Mutations in a nanobody modelled against a VapC family toxin

The nanobody covered a largely helical surface on the target, a VapC family toxin from a type II toxin-antitoxin system of Isoptericola, along with neighbouring loops. The surface mixed charged side chains with aromatic and aliphatic ones. Every complex described here was a computer model, and every binding outcome was a prediction drawn from such models.

Target sequence: MTAVVDASILAEYLVGSDAGMTARRHFAAHDSDLHAPDHAFIEVMTVLRGWDLGGHVPSARLGSALEDLSIVPLRRWPVDRLRGRIWALRQNISAYDAGYIALAEQLDASLLTADRHLERAAERFSPCAVELIAASTGR

Starting nanobody sequence: QVQLAESGGGLVQPGGSLRLSCSASGGNFDEIQFGWYRQAPGKQRELVASIGSARNGRTNYADSVKGRFTISRDNVEKRVYLEMNNLKPEDTAVYYCNAIYDFGTYWGQGTQVTVSS

Predicted starting complex, target first:
């Protein structure tokens, strides 16, 4: 079973938070067949940066998470292939969020996220399966 | 490549019912995610209902149709249905079947539904 991961849950996974440990079990249930659109990587770095500036995670752990990002067995997808569906969702969903939803739709995958706004958008505007894992790292 | 054809539209009185049908060919039907959209004159096309793959089965409905419309799929006959009950004049539109499959988005030609007031 294929999964699409967004930046929120990927960041939790990389730092090994409580939500990240839960995510690890969910990834295993999907045979660790993990996918993300390319913009997820910039968004992960944005999340990690916010945690550093906010003092929520030790800098050494964030450095390790950044290194681990390069070796996560994650298939990356060009966003251009999703442009038609992203545009179709524009009235209700940001392009950033629509990229995750559109990829999950195209792969017939479950969308794994720690972001309640993304989960609600998917539930309301898409038939894709979505799994919410409650965030456990600061804000 | 997925090809879609809608049928079942027509003229109906307020409070009446219609059942739209969409046949799908091409691709693996069980993996296709389907939706019904509608477009009234001068308005943008809007989602009415959607249904996930045979494995997923999740359905979604626009707030304006929840409780009145039901989307379903017949995986043997390879058809998707929209059962529309308690129809209102504001439901008047062209209804389109939509399919999402293997990095493609596919549309039927549309079927007119008119609810006379």
């Amino acid at each position: 079973m294929t999964a699409v991961v967004d930046a929120s849950i990927l960041a939790e996974y990389l730092v090994g938070s409580d939500a990240g440990m839960t995510a690890r079990r969910h990834f295993a249930a999907h045979d660790s067949d993990l996918h993300a659109p390319d913009h997820a990587f910039i968004e992960v770095m944005t999340v990690l940066r916010g945690w550093d500036l906010g003092g929520h995670v030790p800098s050494a752990r964030l450095g390790s998470a950044l290194e681990d990002l390069s070796i996560v067995p994650l298939r990356r997808w060009p966003v251009d292939r999703l442009r038609g569906r992203i545009w179709a969702l524009r009235q209700n969903i940001s392009a950033y969020d629509a990229g995750y939803i559109a990829l999950a739709e195209q792969l017939d995958a479950s969308l794994l996220t720690a972001d309640r706004h993304l989960e609600r958008a998917a539930e309301r505007f898409s038939p894709c399966a979505v799994e919410l894992i409650a965030a456990s790292t600061g804000r | 490549q997925v090809q879609l054809a809608e049928s079942g539209g027509g003229l109906v009185q307020p409070g009446g019912s219609l059942r739209l049908s969409c046949s799908a060919s091409g691709g693996n039907f069980d993996e296709i995610q389907f939706g019904w959209y509608r477009q009234a004159p001068g308005k943008q096309r809007e989602l009415v209902a959607s249904i996930g793959s045979a494995r997923n089965g999740r359905t979604n409905y626009a707030d304006s149709v929840k409780g009145r419309f039901t989307i379903s799929r017949d995986n043997v006959e390879k058809r998707v249905y929209l059962e529309m009950n308690n129809l209102k004049p504001e439901d008047t539109a062209v209804y389109y079947c939509n399919a999402i499959y293997d990095f493609g988005t596919y549309w039927g030609q549309g079927t007119q539904v008119t609810v006379s007031s």

Residues were numbered sequentially along each chain, without an antibody numbering scheme. Each mutant was made from the running best nanobody and compared with it.

1. The first mutant combined E31D in CDR1 with G104R in CDR3. Glu31 had no steady target contact, while the Gly104 backbone hydrogen-bonded to target Gln106. The predicted effect was negative, and no reliable complex emerged. Arginine may have crowded a close backbone approach, although the two mutations were not separated.

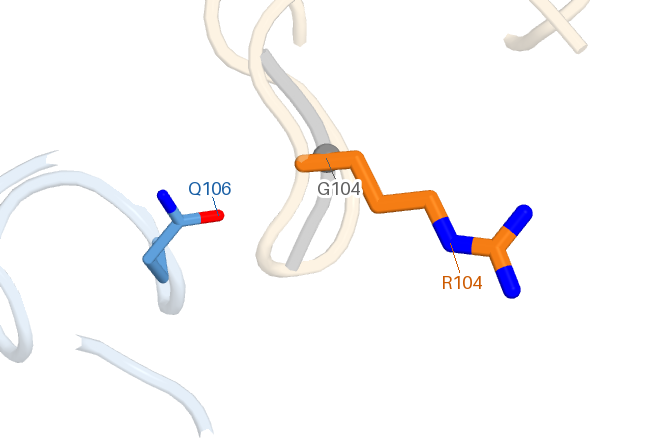
G104R overlaid on the earlier pose near target Gln106, with the old side chain gray, the new one orange and target residues blue. Throughout, dashed lines are the polar contacts of just the one model drawn; only those that persist from model to model count as bonds in the text.

2. T105F replaced a CDR3 threonine that only grazed target Gln106. It was predicted to weaken binding. The mutant had no dependable docking position, so contacts could not explain why the ring fared poorly in this background.

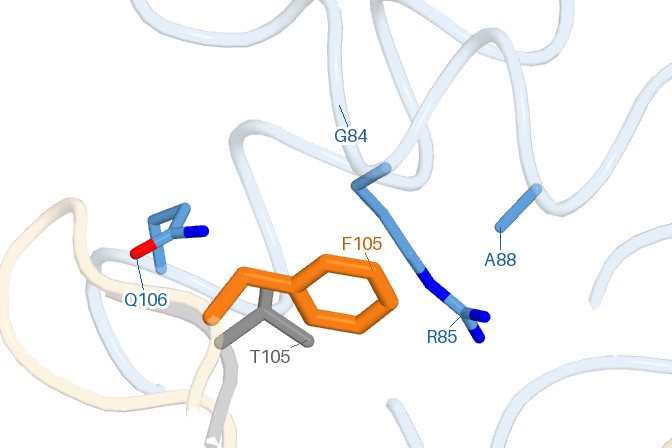
T105F with target Gly84, Arg85, Ala88 and Gln106.

3. R58H changed a CDR2 arginine that hydrogen-bonded to the backbone of target Pro127 and Cys128. The predicted effect was neutral, and the starting design was retained. His58 bonded to the target Glu123 backbone and packed against Glu123 and Pro127, while binder Asn56 traded its bond to Pro127 for contact with target Ala129. The new interactions apparently offset the old.

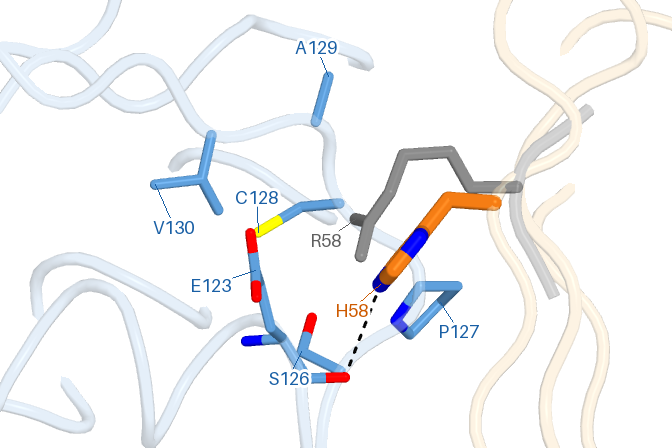
R58H with target Glu123, Pro127, Cys128 and Ala129.

4. In CDR2, S50M lengthened a side chain that rested on target Pro127. This mutant was predicted to strengthen binding and became the running best. Met50 touched the same proline. A flexible, nonpolar chain might have covered that ring better, but no new partner accounted for the gain.

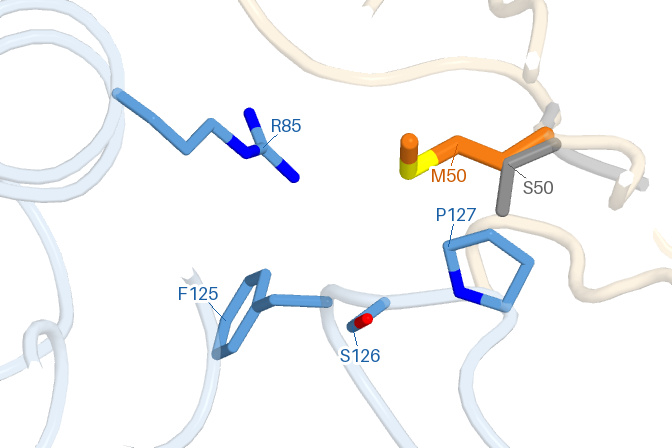
S50M with target Arg85, Phe125, Ser126 and Pro127.

5. N56F in CDR2 was paired with F103Y in CDR3. Asn56 hydrogen-bonded to the target Pro127 backbone. Phe103 packed against target Trp77, Arg81, Leu82, Leu103 and Gln106, and its backbone bonded to Gln106. Together the mutations had a negative predicted effect. Phe56 lay against target Asp108 and Ala129 without the hydrogen bond, and Tyr103 lost target Leu103. Binder Arg55 also lost its salt bridge to Asp108, and binder Leu47 left target Phe125. Either mutation could have been responsible.

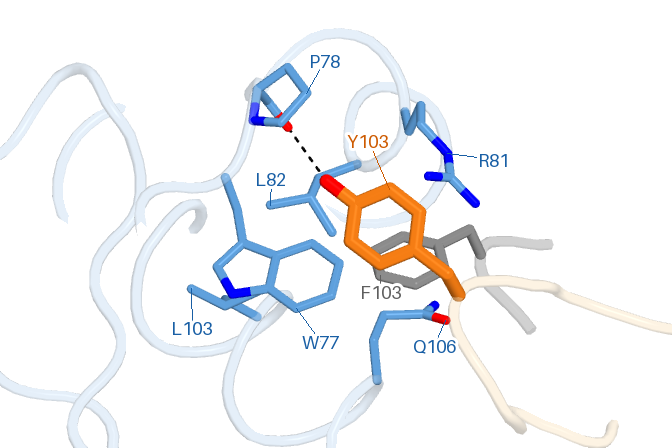
F103Y with target Trp77, Arg81, Leu82, Leu103 and Gln106.

6. F103N and G104S altered adjacent CDR3 residues: the ring in the target's Trp77 and Leu82 pocket, and a glycine now barely in contact with target Gln106. Binding was predicted to weaken greatly, and the mutant could not be placed with confidence. A small polar amide probably suited the greasy pocket poorly, though losing the flexible glycine may also have mattered.

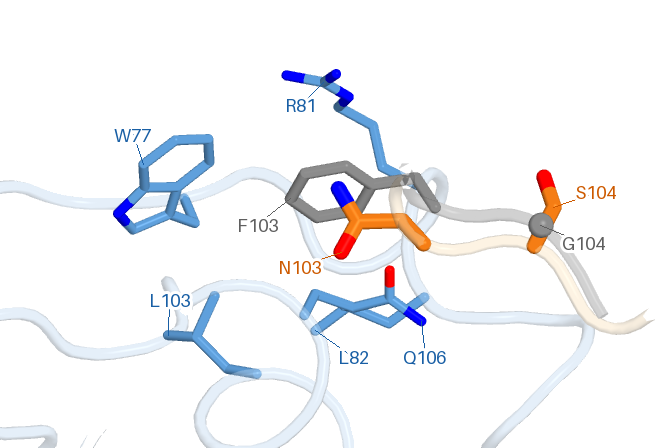
F103N and G104S overlaid on the earlier pose with target Trp77, Arg81, Leu82, Leu103 and Gln106.

7. R58S shortened the CDR2 arginine, which in the running best lay against target Ala129. The predicted effect was strongly negative, with no trustworthy pose. Since histidine had been tolerated earlier, positive charge seemed dispensable, and serine may simply have been too short to reach the target loop.

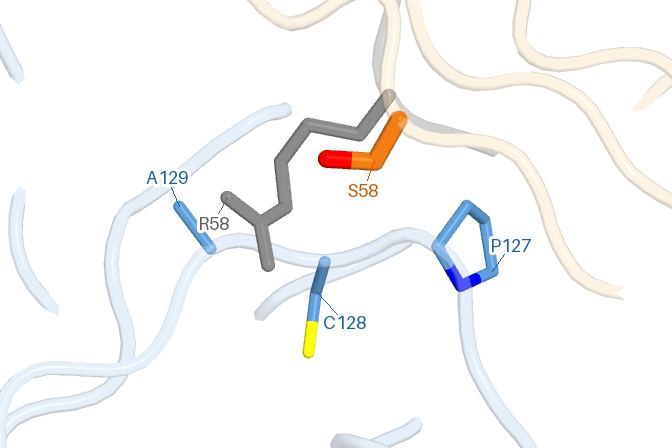
R58S with target Pro127, Cys128 and Ala129.

8. Q33I in CDR1 accompanied S53T in CDR2. Gln33 bonded to the target Glu105 backbone and packed against Glu105 and Pro127, while Ser53 hydrogen-bonded to target Asp108. The pair was predicted to strengthen binding, and both were carried forward. Ile33 kept only the Glu105 packing, whereas Thr53 retained its bond and also packed against Asp108. Framework Gln44 and Asn60 gained packing on target Gln91 and Ser126, respectively, although Asn60 lost two hydrogen bonds and binder Ile100 left Glu105. Added nonpolar contact may have outweighed these losses, but neither mutation could be credited alone.

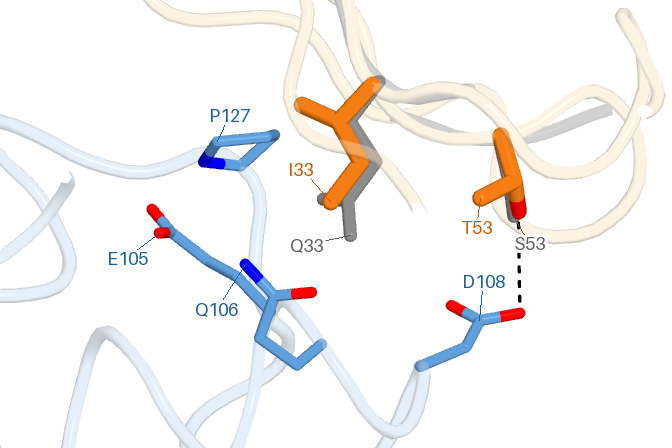
Q33I and S53T with target Glu105, Gln106, Asp108 and Pro127.

9. G52I introduced a branched side chain at a CDR2 glycine that brushed target Pro127. A large negative effect was predicted, and modelling gave no reliable complex. There was probably little room beside the proline, or the loop needed backbone angles that glycine adopts most easily.

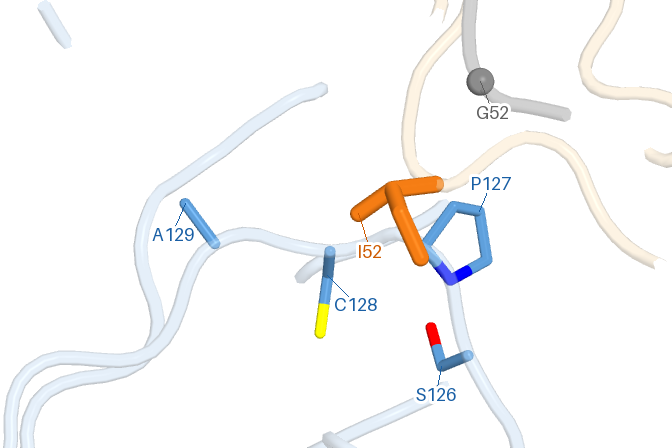
G52I overlaid on the earlier pose with target Ser126, Pro127, Cys128 and Ala129.

10. M50S restored serine where methionine now packed against target Arg85 and Pro127. Predicted binding was essentially unchanged, and Met50 stayed in the running best. Ser50 touched only Pro127, while binder Asn60 regained a bond to the target Glu123 backbone, perhaps in compensation. The advantage of methionine thus appeared to depend on its surroundings.

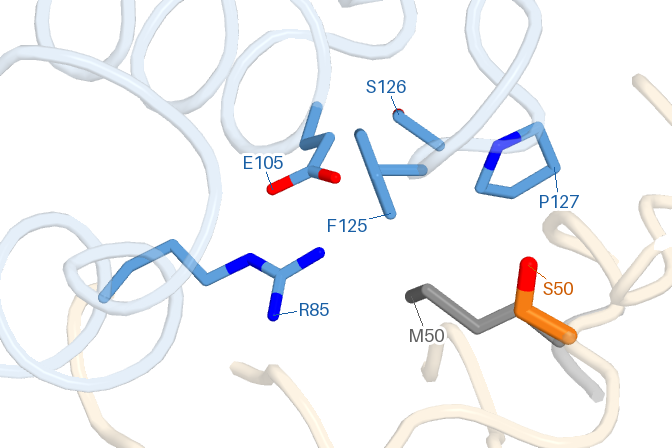
M50S with target Arg85, Glu105, Phe125 and Pro127.

11. G52P in CDR2 was combined with Y101A in CDR3. The original residues made only glancing contact with target Pro127 and Gln106, respectively. The mutant was predicted to weaken binding severely and had no convincing pose. Proline, like isoleucine, may have distorted CDR2, but removing the tyrosine could also have unsettled CDR3.

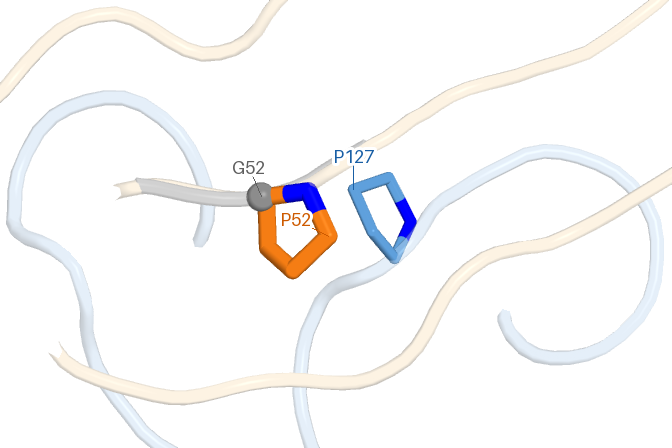
G52P overlaid on the earlier pose with target Pro127.

12. M50V placed a shorter, branched residue where methionine spanned target Arg85 and Pro127. The predicted effect was strongly negative. Val50 packed against target Ser126 and Pro127, and binder Thr53 and Arg55 both lost hydrogen bonds to target Asp108. Binder Asn60 exchanged a backbone partner, target Arg124, for Ser126. Serine had been tolerated without reaching Arg85, so branching near the backbone, which may have shifted CDR2, was the likelier cause.

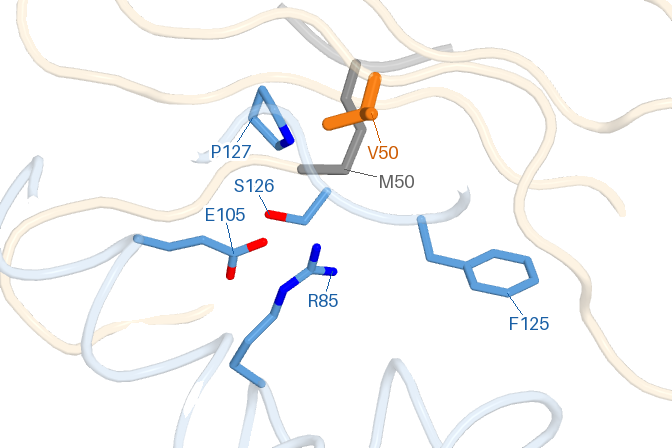
M50V with target Arg85, Phe125, Ser126 and Pro127.

13. N56R and I100K added positive charges to CDR2 and CDR3. Asn56 bonded to the target Pro127 backbone, and Ile100 packed against target Arg85. Together they were predicted to weaken binding greatly, leaving the binding position uncertain. Lysine may have been repelled by Arg85, or arginine may have been too bulky at position 56.

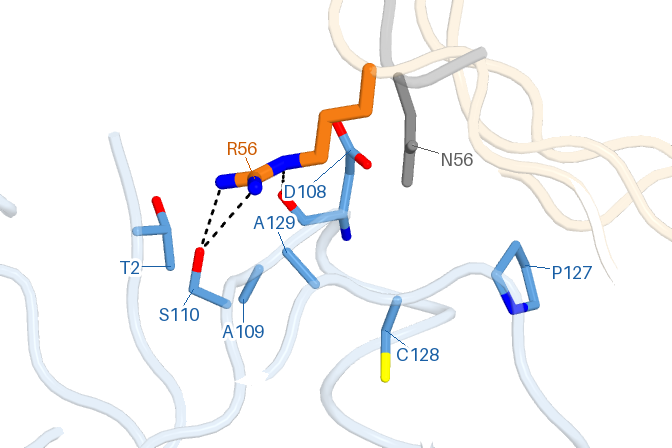
N56R with target Asp108, Pro127, Cys128 and Ala129.

14. I33K replaced the CDR1 isoleucine lying against target Glu105. The predicted effect was large and negative. Lys33 packed against Glu105 and bonded to its backbone but formed no salt bridge. Binder Arg55 lost its bond to the target Asp108 backbone, while binder Asn60 gained one to the target Glu123 backbone. Partly burying an unpaired charge may have cost more than the new bonds returned.

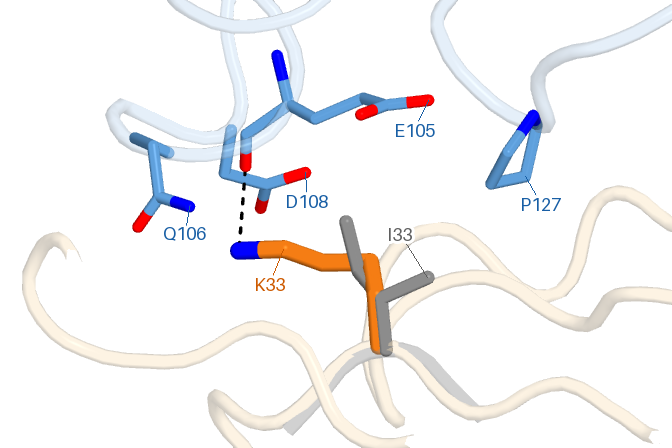
I33K with target Glu105, Gln106, Asp108 and Pro127.

15. F103A removed the CDR3 ring that packed against target Trp77, Arg81, Leu82, Leu103 and Gln106. It was predicted to weaken binding. Ala103 kept the backbone bond to Gln106 but packed only against Leu82. Binder Gln44, Met50 and Thr53 also lost contacts with target Gln91, Arg85 and Asp108, respectively. The ring probably both filled the pocket and steadied the wider interface.

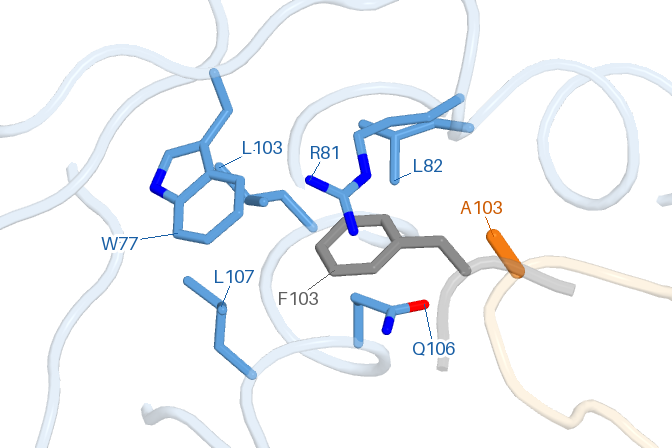
F103A with target Trp77, Arg81, Leu82, Leu103, Gln106 and Leu107.

16. T105F was tested again, now alongside Ile33, Met50 and Thr53, with Thr105 lightly touching target Gly84 and Arg85. The predicted effect was positive, and the mutant became the running best. Phe105 packed against target Gly84, Arg85 and Ala88, whose small glycine and alanine plausibly left room for a ring on the helix. Binder Tyr37 gained contact with Ala88, Gln44 bonded to target Arg90, and Ile100 returned to target Glu105. The intervening mutations may have positioned CDR3 to use this patch.

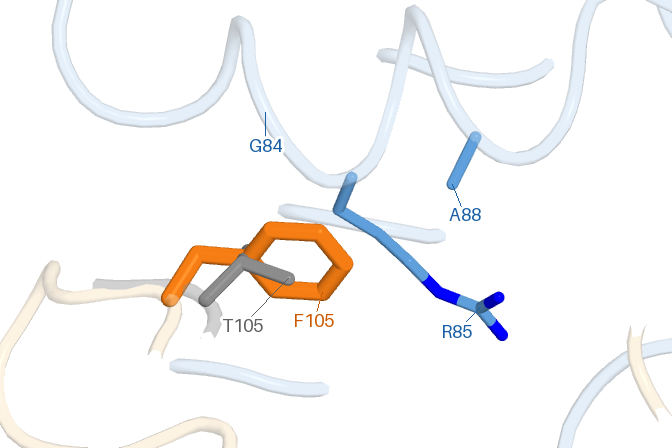
T105F with target Gly84, Arg85 and Ala88.

17. I33Y put an aromatic residue in CDR1, where isoleucine contacted only target Glu105. This mutation was predicted to strengthen binding and was kept. Tyr33 packed against target Glu105, Asp108, Pro127 and Cys128 and hydrogen-bonded to Asp108. Binder Asn60 gained packing on Pro127, while Asn56 lost its bond there. Tyrosine probably bridged the helix and loop, supplying a polar partner without the charge of lysine.

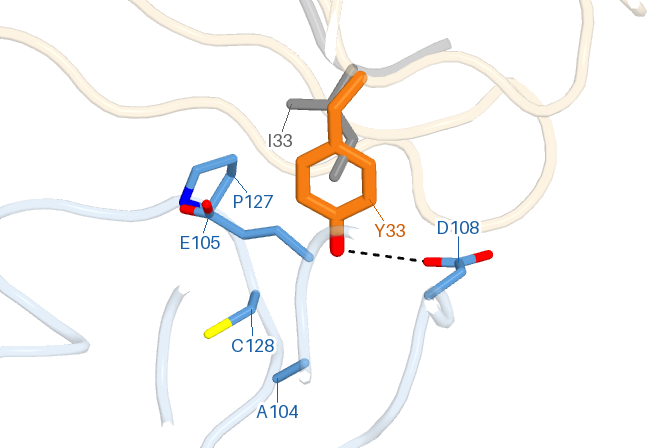
I33Y with target Glu105, Asp108, Pro127 and Cys128.

18. R58M substituted a nonpolar chain for the CDR2 arginine, which bonded to the target Pro127 backbone and packed against Pro127 and Ala129. A strongly negative effect was predicted. The nanobody adopted a different pose, with Met58 against target Val15, Gly16 and Arg61. Taken with the histidine and serine mutants, this suggested that the position needed both reach and a hydrogen-bond donor.

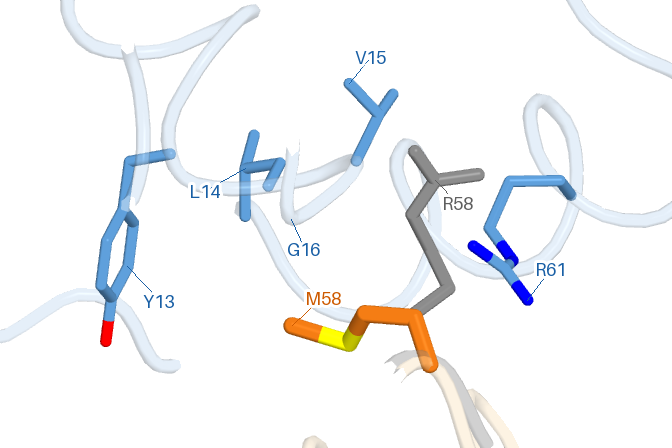
R58M with target Val15, Gly16 and Arg61, showing the previous binder overlaid on the new pose.

The best design overall was mutant 17, which differed from the start by Q33Y, S50M, S53T and T105F. It was predicted to bind far more strongly than the starting nanobody, and its interface was modelled with confidence.

Final nanobody sequence: QVQLAESGGGLVQPGGSLRLSCSASGGNFDEIYFGWYRQAPGKQRELVAMIGTARNGRTNYADSVKGRFTISRDNVEKRVYLEMNNLKPEDTAVYYCNAIYDFGFYWGQGTQVTVSS

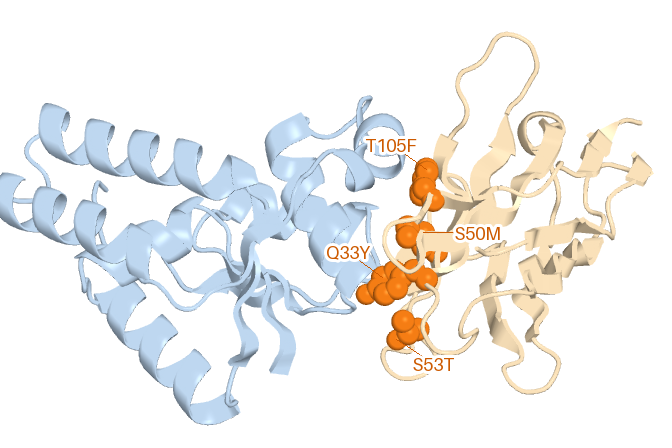
The final complex, with the target pale blue, the binder pale orange and side chains that differ from the start as orange spheres.

The predictions favored three aromatic anchors on the binder. Phe103 filled the pocket around target Trp77, Leu82 and Leu103, while the CDR3 backbone bonded to Gln106. Tyr33 spanned target Glu105, Asp108 and Pro127. Phe105 covered target Gly84, Arg85 and Ala88, but helped only after other positions had changed.

Around these anchors, the models favored hydrogen-bond donors for target Asp108, supplied by binder Thr53, Arg55 and Asn56. They also favored a far-reaching donor at binder position 58 for the target's Pro127 loop, glycine at 52, and unbranched methionine or serine at 50. Framework Tyr37, Gln44, Asn60 and Asp63 added polar contacts with target Arg85, Arg90, Glu123 and Arg124, though none was mutated.

The predictions argued against lysine at binder position 33, valine at 50, isoleucine at 52, serine or methionine at 58, and alanine at 103. Replacing Asn56, Ile100 or Gly104 was also disfavored, but with less certainty, because each was changed only alongside another mutation.